Sequence changes in an antibody Fv modelled against a putative quinol monooxygenase

The starting design is an antibody Fv whose heavy and light chains sit together on a largely helical face of the target, a putative quinol monooxygenase from Micrococcales. Every structure and outcome described here is computed, and none is measured.

Target sequence: MYSVWVTLQVIAERETHFREAIAANAAASITDEPGCLSFDVIELDPEKLVFAFYERYASPEAFHEAHRQTPHYCEWRKAVETDVVPGSQVVTTGNLWLQK

Starting design: VH: EVQLQQSGAELVRPGASVKLSCKASGYNFAEYLMHWVKQTPVHGLEWIGAIETKRGETVYNQKFKGKATLTADISSTTAYMELRSLTSEDSAVYFCISLSLPSPKRYWGQGTTLTVSS VL: DIVMTQSPSSLAVSAGEKVTLSCKSSQSLLDLFNEPIDLAWYQQKPGLSPTLLIYWNERRASGVPDRFTGSGSGTDFTLTITSVQAEDLAVYYCKQNDPPQTFGGGTKLEIK

In silico complex, binder last:
């Protein structure tokens, strides 16, 4: 299993569009991708509009080769360009070592 | 076994349209993207776009917007690419490609040769 | 779009020789968050569809002989074939996977 952790800060004027865009990406990822196991959207700081996404994939290929090529991911990428503070998005990946 | 069987060679005149097909078998067609790639001697391989076969959502390389239209029919497990307003620059071999998980197998159709000639 | 430039466009070598094929990207593929580096190499033998040789820059696909090695980082990537064999006659393509995915122009390898 392959975990993906994303953090970012949202542009205040774009909050509504951002929330719609990430909800659409998360929903489509779960519905349309057999390799996407979970997709959690987390508010880290509601006042500063800092969010995290915790995503789990069946394998690294399910993220890098499948998820990142989907139409819904490509629409998400466009939303990042308009809704996210430039330079604030950080993506961290890892293989699951221990799960209880 | 996974197989992608593409339609036969096409010879068409400039200005016409053509619809190429890619019939899939041996896996759940509705669960995976179908990609399309163009091959010419001059430019090599070029990614055209992909379709989510279940819902018909598409993403295109900007270079091929307006030229290519991707569709899919779940009941026949067949993906289609329509190329419009053909010119000699559209003469190529076209491949369909499906990704099989967990990794890293790529299943390519045998290719369809399109020749656009007056 | 990221442009992938391959060199040389063609070469001919004797069996048993070592060859190195170059692939350069117009933007760095090195990303703190994009490990592994998502660069692939494909082999296309005459009259056949392409097949995957190397993925994630350095990983051999299933069934690919040890003589094929991918390496590089940033903008400069190489495919090395040690002890080239007659069946290695093909065109070799690199591909980057950041949307829109793009291929290099290919390198044709001939065996003397």
């Amino acid at each position: 299993m392959y975990s993906v952790w994303v953090t970012l800060q949202v542009i205040a004027e774009r909050e509504t569009h951002f929330r719609e865009a990430i909800a659409a990406n998360a929903a489509a990822s779960i519905t349309d991708e057999p390799g996407c196991l979970s997709f959690d959207v987390i508010e880290l700081d509601p006042e500063k509009l800092v969010f995290a996404f915790y995503e789990r994939y069946a394998s690294p290929e399910a993220f890098h080769e499948a998820h990142r090529q989907t139409p819904h991911y490509c629409e998400w990428r466009k939303a990042v360009e308009t809704d996210v503070v430039p330079g604030s998005q950080v993506v961290t990946t890892g293989n699951l070592w221990l799960q209880k | 076994e996974v197989q992608l069987q593409q339609s036969g060679a096409e010879l068409v005149r400039p200005g016409a349209s053509v619809k190429l097909s890619c019939k899939a078998s041996g896996y759940n067609f509705a669960e995976y993207l179908m990609h399309w790639v163009k091959q010419t001697p001059v430019h090599g391989l070029e990614w055209i776009g992909a379709i989510e076969t279940k819902r018909g959502e598409t993403v295109y390389n900007q270079k091929f917007k307006g030229k290519a239209t991707l569709t899919a029919d779940i009941s026949s497990t067949t993906a289609y690419m329509e190329l419009r307003s053909l010119t000699s620059e559209d003469s190529a071999v076209y491949f369909c490609i499906s990704l099989s998980l967990p990794s890293p197998k790529r299943y390519w159709g045998q290719g369809t040769t399109l020749t656009v000639s007056s | 779009d990221i442009v992938m430039t391959q060199s040389p466009s063609s070469l001919a070598v004797s069996a048993g020789e070592k060859v190195t094929l170059s692939c350069k990207s117009s933007q760095s593929l090195l990303d703190l968050f994009n490990e592994p580096i998502d660069l692939a190499w494909y082999q296309q033998k005459p009259g056949l569809s392409p097949t995957l040789l190397i993925y994630w820059n350095e990983r051999r696909a299933s069934g690919v002989p040890d003589r094929f090695t991918g390496s590089g980082s940033g903008t400069d990537f190489t495919l090395t074939i040690t002890s080239v064999q007659a069946e290695d006659l093909a065109v070799y393509y690199c591909k980057q996977n950041d949307p829109p995915q793009t291929f290099g122009g290919g390198t044709k390898l001939e065996i003397k």

Binder residues carry the prefix H: (heavy) or L: (light), and target residues carry none. Numbering is sequential along each chain. CDR-H1 reaches P34, Q69 and T70, CDR-H2 covers D32 and P71, and CDR-H3 lies along the helix bearing E61, A62, E65 and A66. The light chain meets the same helix, and CDR-L3 extends to C74 and R77. Each round modifies the current lead, the best design so far, and is judged against it.

Round 1 tests L:D98Y, replacing a CDR-L3 aspartate that forms salt bridges with R68 and R77. The predicted effect on binding is strongly unfavorable, and the starting design stays. The variant cannot be placed reliably on the target, so its contacts are unknown. A bulky, neutral ring is probably a poor substitute for a carboxylate beside these arginines.

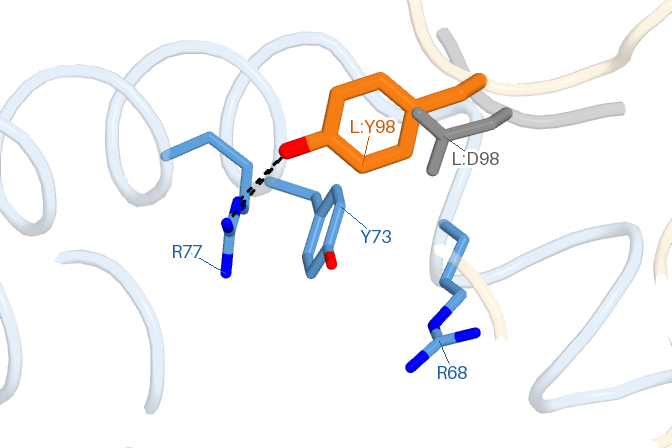
L:D98Y with target R68, Y73 and R77, showing the old side chain in gray, the new one in orange and target residues in blue. These views use one predicted model apiece and draw its polar contacts as dashes; the text goes by what most predictions agree on, which may be fewer bonds.

Round 2 makes L:N97T in CDR-L3. The asparagine hydrogen-bonds to E65, Q69 and the backbone of H64, and its own backbone also bonds to Q69. With L:N97T installed, the Fv is expected to be a far inferior binder, and the change is dropped. No dependable bound structure emerges. Threonine is polar too, but it is shorter and branched, and likely cannot reproduce the amide's bonds.

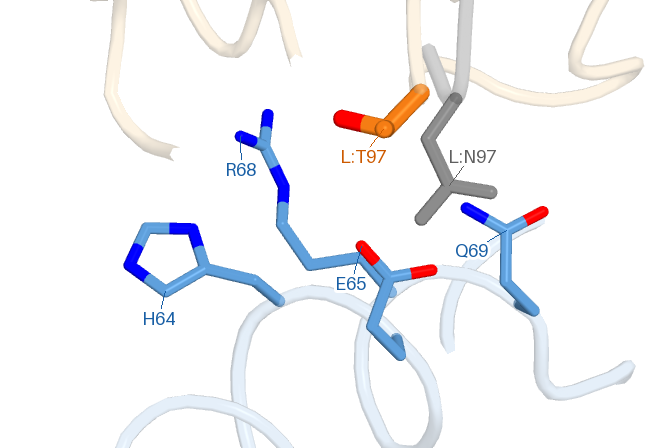
L:N97T with target H64, E65, R68 and Q69.

Round 3 introduces H:H35Y in CDR-H1, where the histidine rests against Q69. This variant of the current lead is predicted to bind more weakly and is set aside. Its placement is uncertain, although the larger ring may crowd Q69, which CDR-L3 also engages.

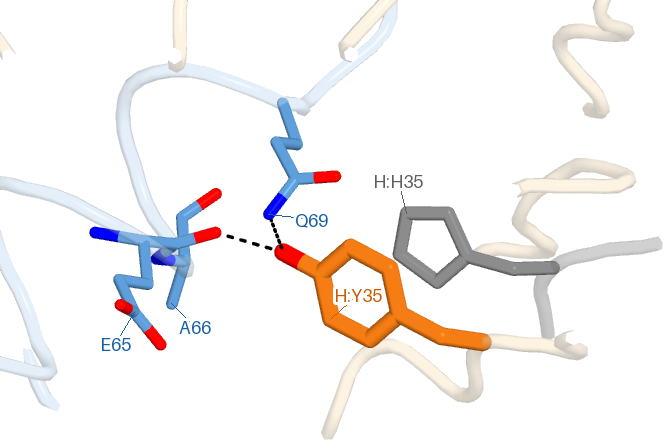
H:H35Y with target E65, A66 and Q69.

Round 4 tests L:E35I at a CDR-L1 glutamate that only grazes Y2, H64 and T93. The computed call on binding is favorable, and the variant becomes the current lead. The isoleucine nestles against F63, R68 and V91, and its backbone hydrogen-bonds to R68. Nearby, L:D31 gains a salt bridge with R68 and L:F33 meets R77 and V80, while L:P36 loses its packing against H64 and L:W56 its packing against P60 and E61. A hydrophobic side chain apparently anchors the loop on a nonpolar patch that glutamate suits poorly.

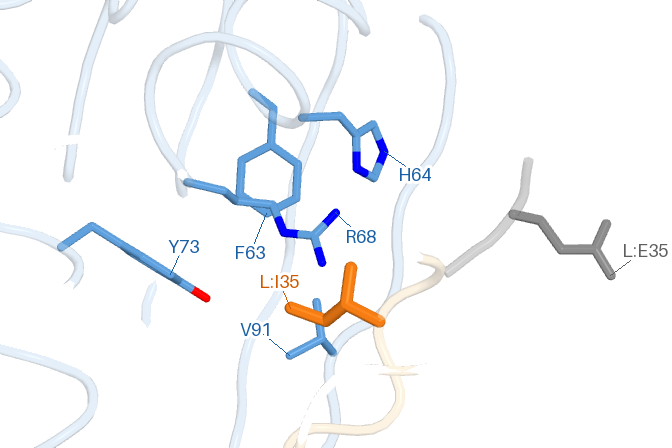
L:E35I with target F63, H64, R68, Y73 and V91, the old binder superimposed on the new pose.

Round 5 makes H:L101Y in CDR-H3, where the leucine contacts E61 and A62. With tyrosine installed, the Fv is modelled as an inferior binder, so leucine stays. The ring keeps A62 and reaches G35 and A58, but leaves E61. The contacts do not clearly explain the decline, though leucine may simply fit the helix surface better.

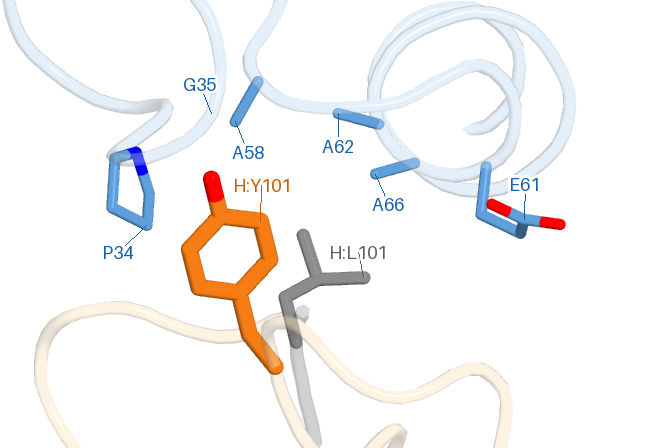
H:L101Y with target residues including G35, A58, E61 and A62.

Round 6 combines H:R106Y + L:I37L + L:P99V. The CDR-H3 arginine forms a salt bridge with E65, the CDR-L1 isoleucine brushes R68, and the CDR-L3 proline lies against Q69 and C74. As a variant of the current lead, the combination is a weaker predicted binder and is not kept. H:Y106 offers E65 a hydrogen bond in place of the salt bridge, L:L37 remains marginal, and L:V99 retains only C74. L:N97 also loses its bond to E65. Poorer pairing with E65 is a plausible cause, but the changes cannot be judged separately.

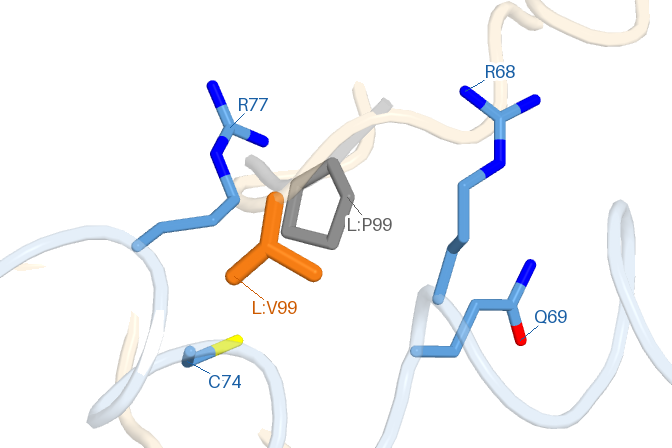
L:P99V with target R68, Q69, C74 and R77.

Round 7 tests L:D31H, replacing the CDR-L1 aspartate now paired with R68. Evaluated for its effect on binding, the change is predicted to be unfavorable, and aspartate remains. Histidine finds no stable partner, L:F33 leaves R77 and V80, and L:I35 leaves F63. Gains elsewhere, including a hydrogen bond from L:N97 to Q69, do not compensate. The salt bridge probably helps hold the whole loop against the target.

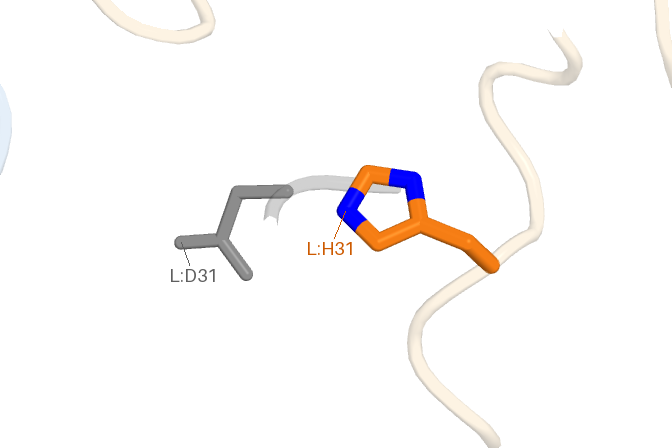
L:D31H, the old binder superimposed on the new pose, with no target residue near enough to draw.

Round 8 makes L:D98H, at an aspartate whose salt bridge in the current lead is with R77. With this change installed, the Fv is expected to prove a much poorer binder, and it is discarded. No reliable pose is obtained. Histidine and tyrosine both remove the negative charge and add a ring, which suggests that this site favors a small acid.

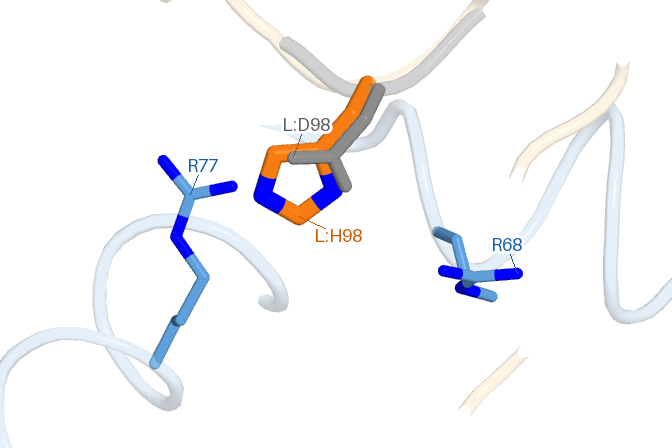
L:D98H with target R68 and R77.

Round 9 introduces H:E31D in CDR-H1, shortening a glutamate that leans on P34. The variant is predicted to be a stronger binder and becomes the current lead, retaining L:E35I. Aspartate touches the same proline, so the contacts do not explain the gain. A shorter side chain may give up less freedom on binding.

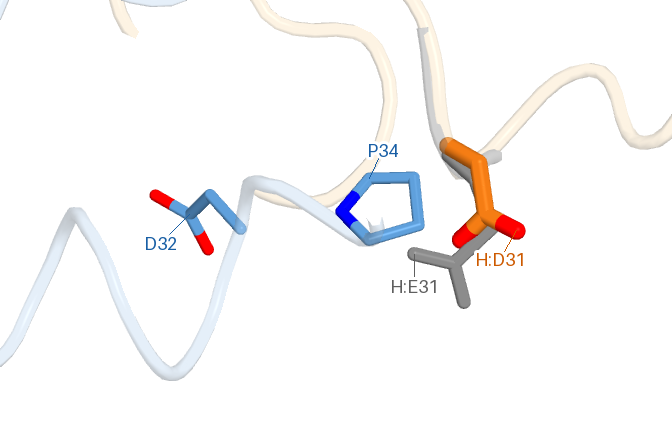
H:E31D with target D32 and P34.

Round 10 combines H:E52L + H:P102R + L:D38L. The CDR-H2 glutamate contacts P71, hydrogen-bonds to H72 and sits against the similarly charged D32. The CDR-H3 proline has no consistent partner, and the CDR-L1 aspartate presses against another acid, E65. The computed call on binding is favorable, and all three changes enter the current lead. H:L52 touches D32 and P71 without the bond to H72, H:R102 reaches P34, and L:L38 lies against H64 and E65. Among other shifts, H:L101 and H:P104 gain A66, while H:Y32 leaves P34, H:L33 leaves T70 and H:L99 leaves E65. Relief of repulsion between acids likely contributes, but no single change can be credited.

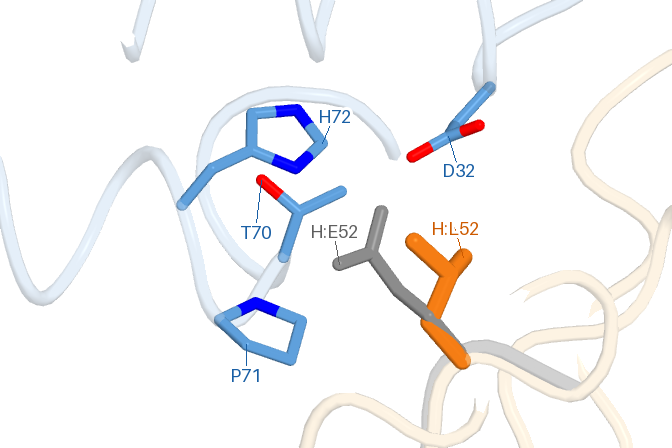
H:E52L with target D32, T70, P71 and H72.

Round 11 tests H:P104G, removing a CDR-H3 proline that contacts E61 and A66. With glycine installed, the Fv is modelled as a roughly equivalent binder, and the current lead stands. Glycine only skims E61 and E65, while H:H35 gains contact with Q69 and H:L101 trades A66 for P34. These adjustments may offset the missing ring.

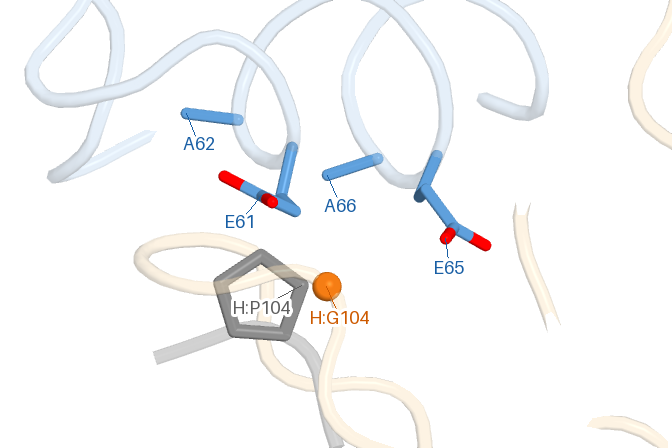
H:P104G with target E61, A62, E65 and A66.

Round 12 makes H:L33P in CDR-H1, where the leucine sits against Q69. Relative to the current lead, the variant is a far weaker predicted binder and is dropped. Proline makes no lasting target contact. Despite some gains elsewhere, H:V59 loses C74, H:L101 loses A66 and H:R102 loses P34. Besides giving up Q69, proline constrains the backbone and may disturb how the heavy chain sits.

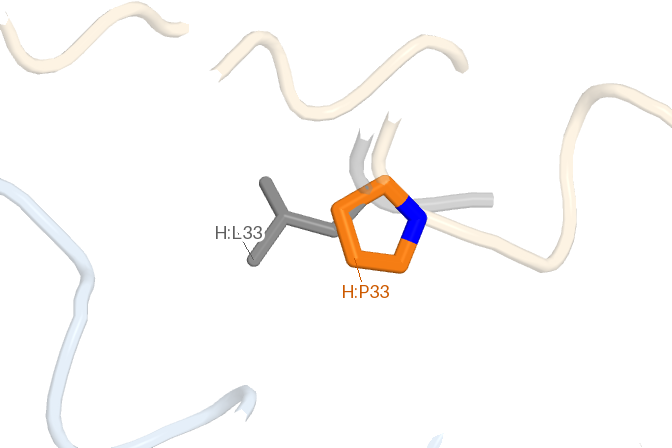
H:L33P, the old binder superimposed on the new pose, with no target residue near enough to draw.

Round 13 introduces H:L52V, trimming the CDR-H2 leucine that touches D32 and P71. The predicted effect on binding is about neutral, and leucine is kept. Valine holds the same partners, and a backbone hydrogen bond appears between H:L101 and G35. Either aliphatic side chain seems adequate, and neither brings a negative charge to D32.

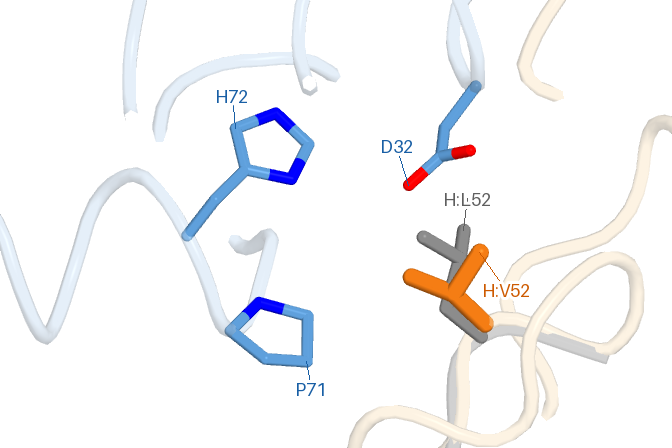
H:L52V with target D32, P71 and H72.

Round 14 tests H:L99G at the CDR-H3 leucine resting on A66. With glycine in place, the Fv is expected to be a far inferior binder, and the change is not adopted. Glycine has no steady partner, H:L52 loses P71 and H:R102 loses P34. H:L101 shifts from A66 toward S59 and A62, while H:L33 picks up A66. The leucine probably braces the loop as well as covering the helix.

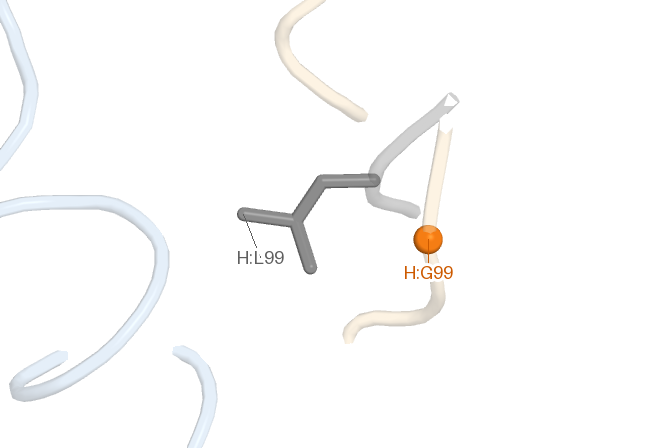
H:L99G, the old binder superimposed on the new pose, with no target residue near enough to draw.

Round 15 makes H:L99I, exchanging the same leucine on A66 for its isomer. This variant is predicted to bind more weakly than the current lead, which stays. Isoleucine makes no consistent target contact, and H:L101 and H:P104 both lose A66, although H:L101 gains P34. Together with the glycine result, this suggests that bulk helps here but that leucine's shape also matters.

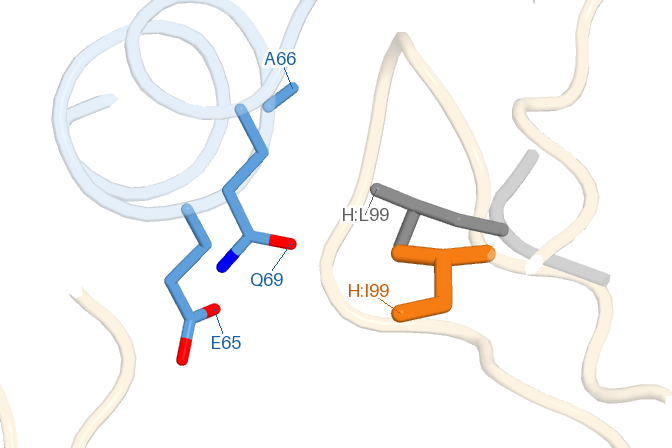
H:L99I with target E65, A66 and Q69.

The best design overall is that of round 10, carrying H:E31D + H:E52L + H:P102R + L:E35I + L:D38L. It is predicted to bind far better than the starting design, and its interface is modelled with confidence.

Final design: VH: EVQLQQSGAELVRPGASVKLSCKASGYNFADYLMHWVKQTPVHGLEWIGAILTKRGETVYNQKFKGKATLTADISSTTAYMELRSLTSEDSAVYFCISLSLRSPKRYWGQGTTLTVSS VL: DIVMTQSPSSLAVSAGEKVTLSCKSSQSLLDLFNIPILLAWYQQKPGLSPTLLIYWNERRASGVPDRFTGSGSGTDFTLTITSVQAEDLAVYYCKQNDPPQTFGGGTKLEIK

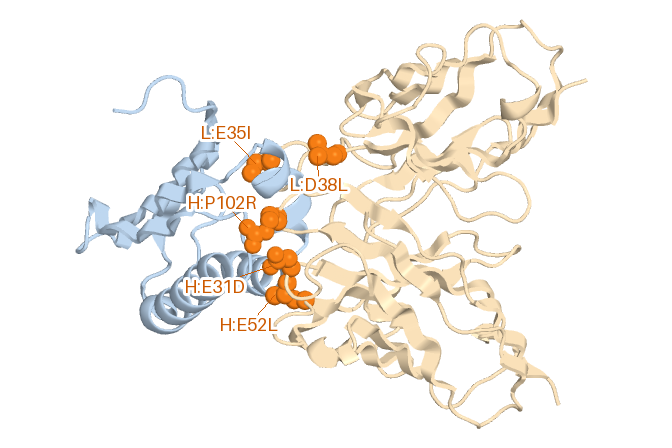
The whole final complex, with the target pale blue, the binder pale orange and the side chains that differ from the start as orange spheres.

Against this target, the predictions favor acids facing the arginines, with L:D31 at R68 and L:D98 at R77, and the amide of L:N97 at the helix running through H64 and Q69. They favor a hydrophobic side chain such as L:I35 against F63 and V91, and leucines along the helix, with H:L33 on Q69 and H:L99 and H:L101 on A66. Beside P34, H:D31 is preferred to glutamate. Evidence from combined changes also supports nonpolar residues in place of acids near D32 and E65 (H:L52 or H:V52, and L:L38), adding H:R102, and keeping H:R106 and L:P99. H:P104 tolerates glycine. The predictions disfavor replacing the arginine-facing acids with rings, shortening L:N97 to threonine, putting tyrosine in place of H:H35 or H:L101, putting proline in place of H:L33, and removing or rebranching the side chain of H:L99.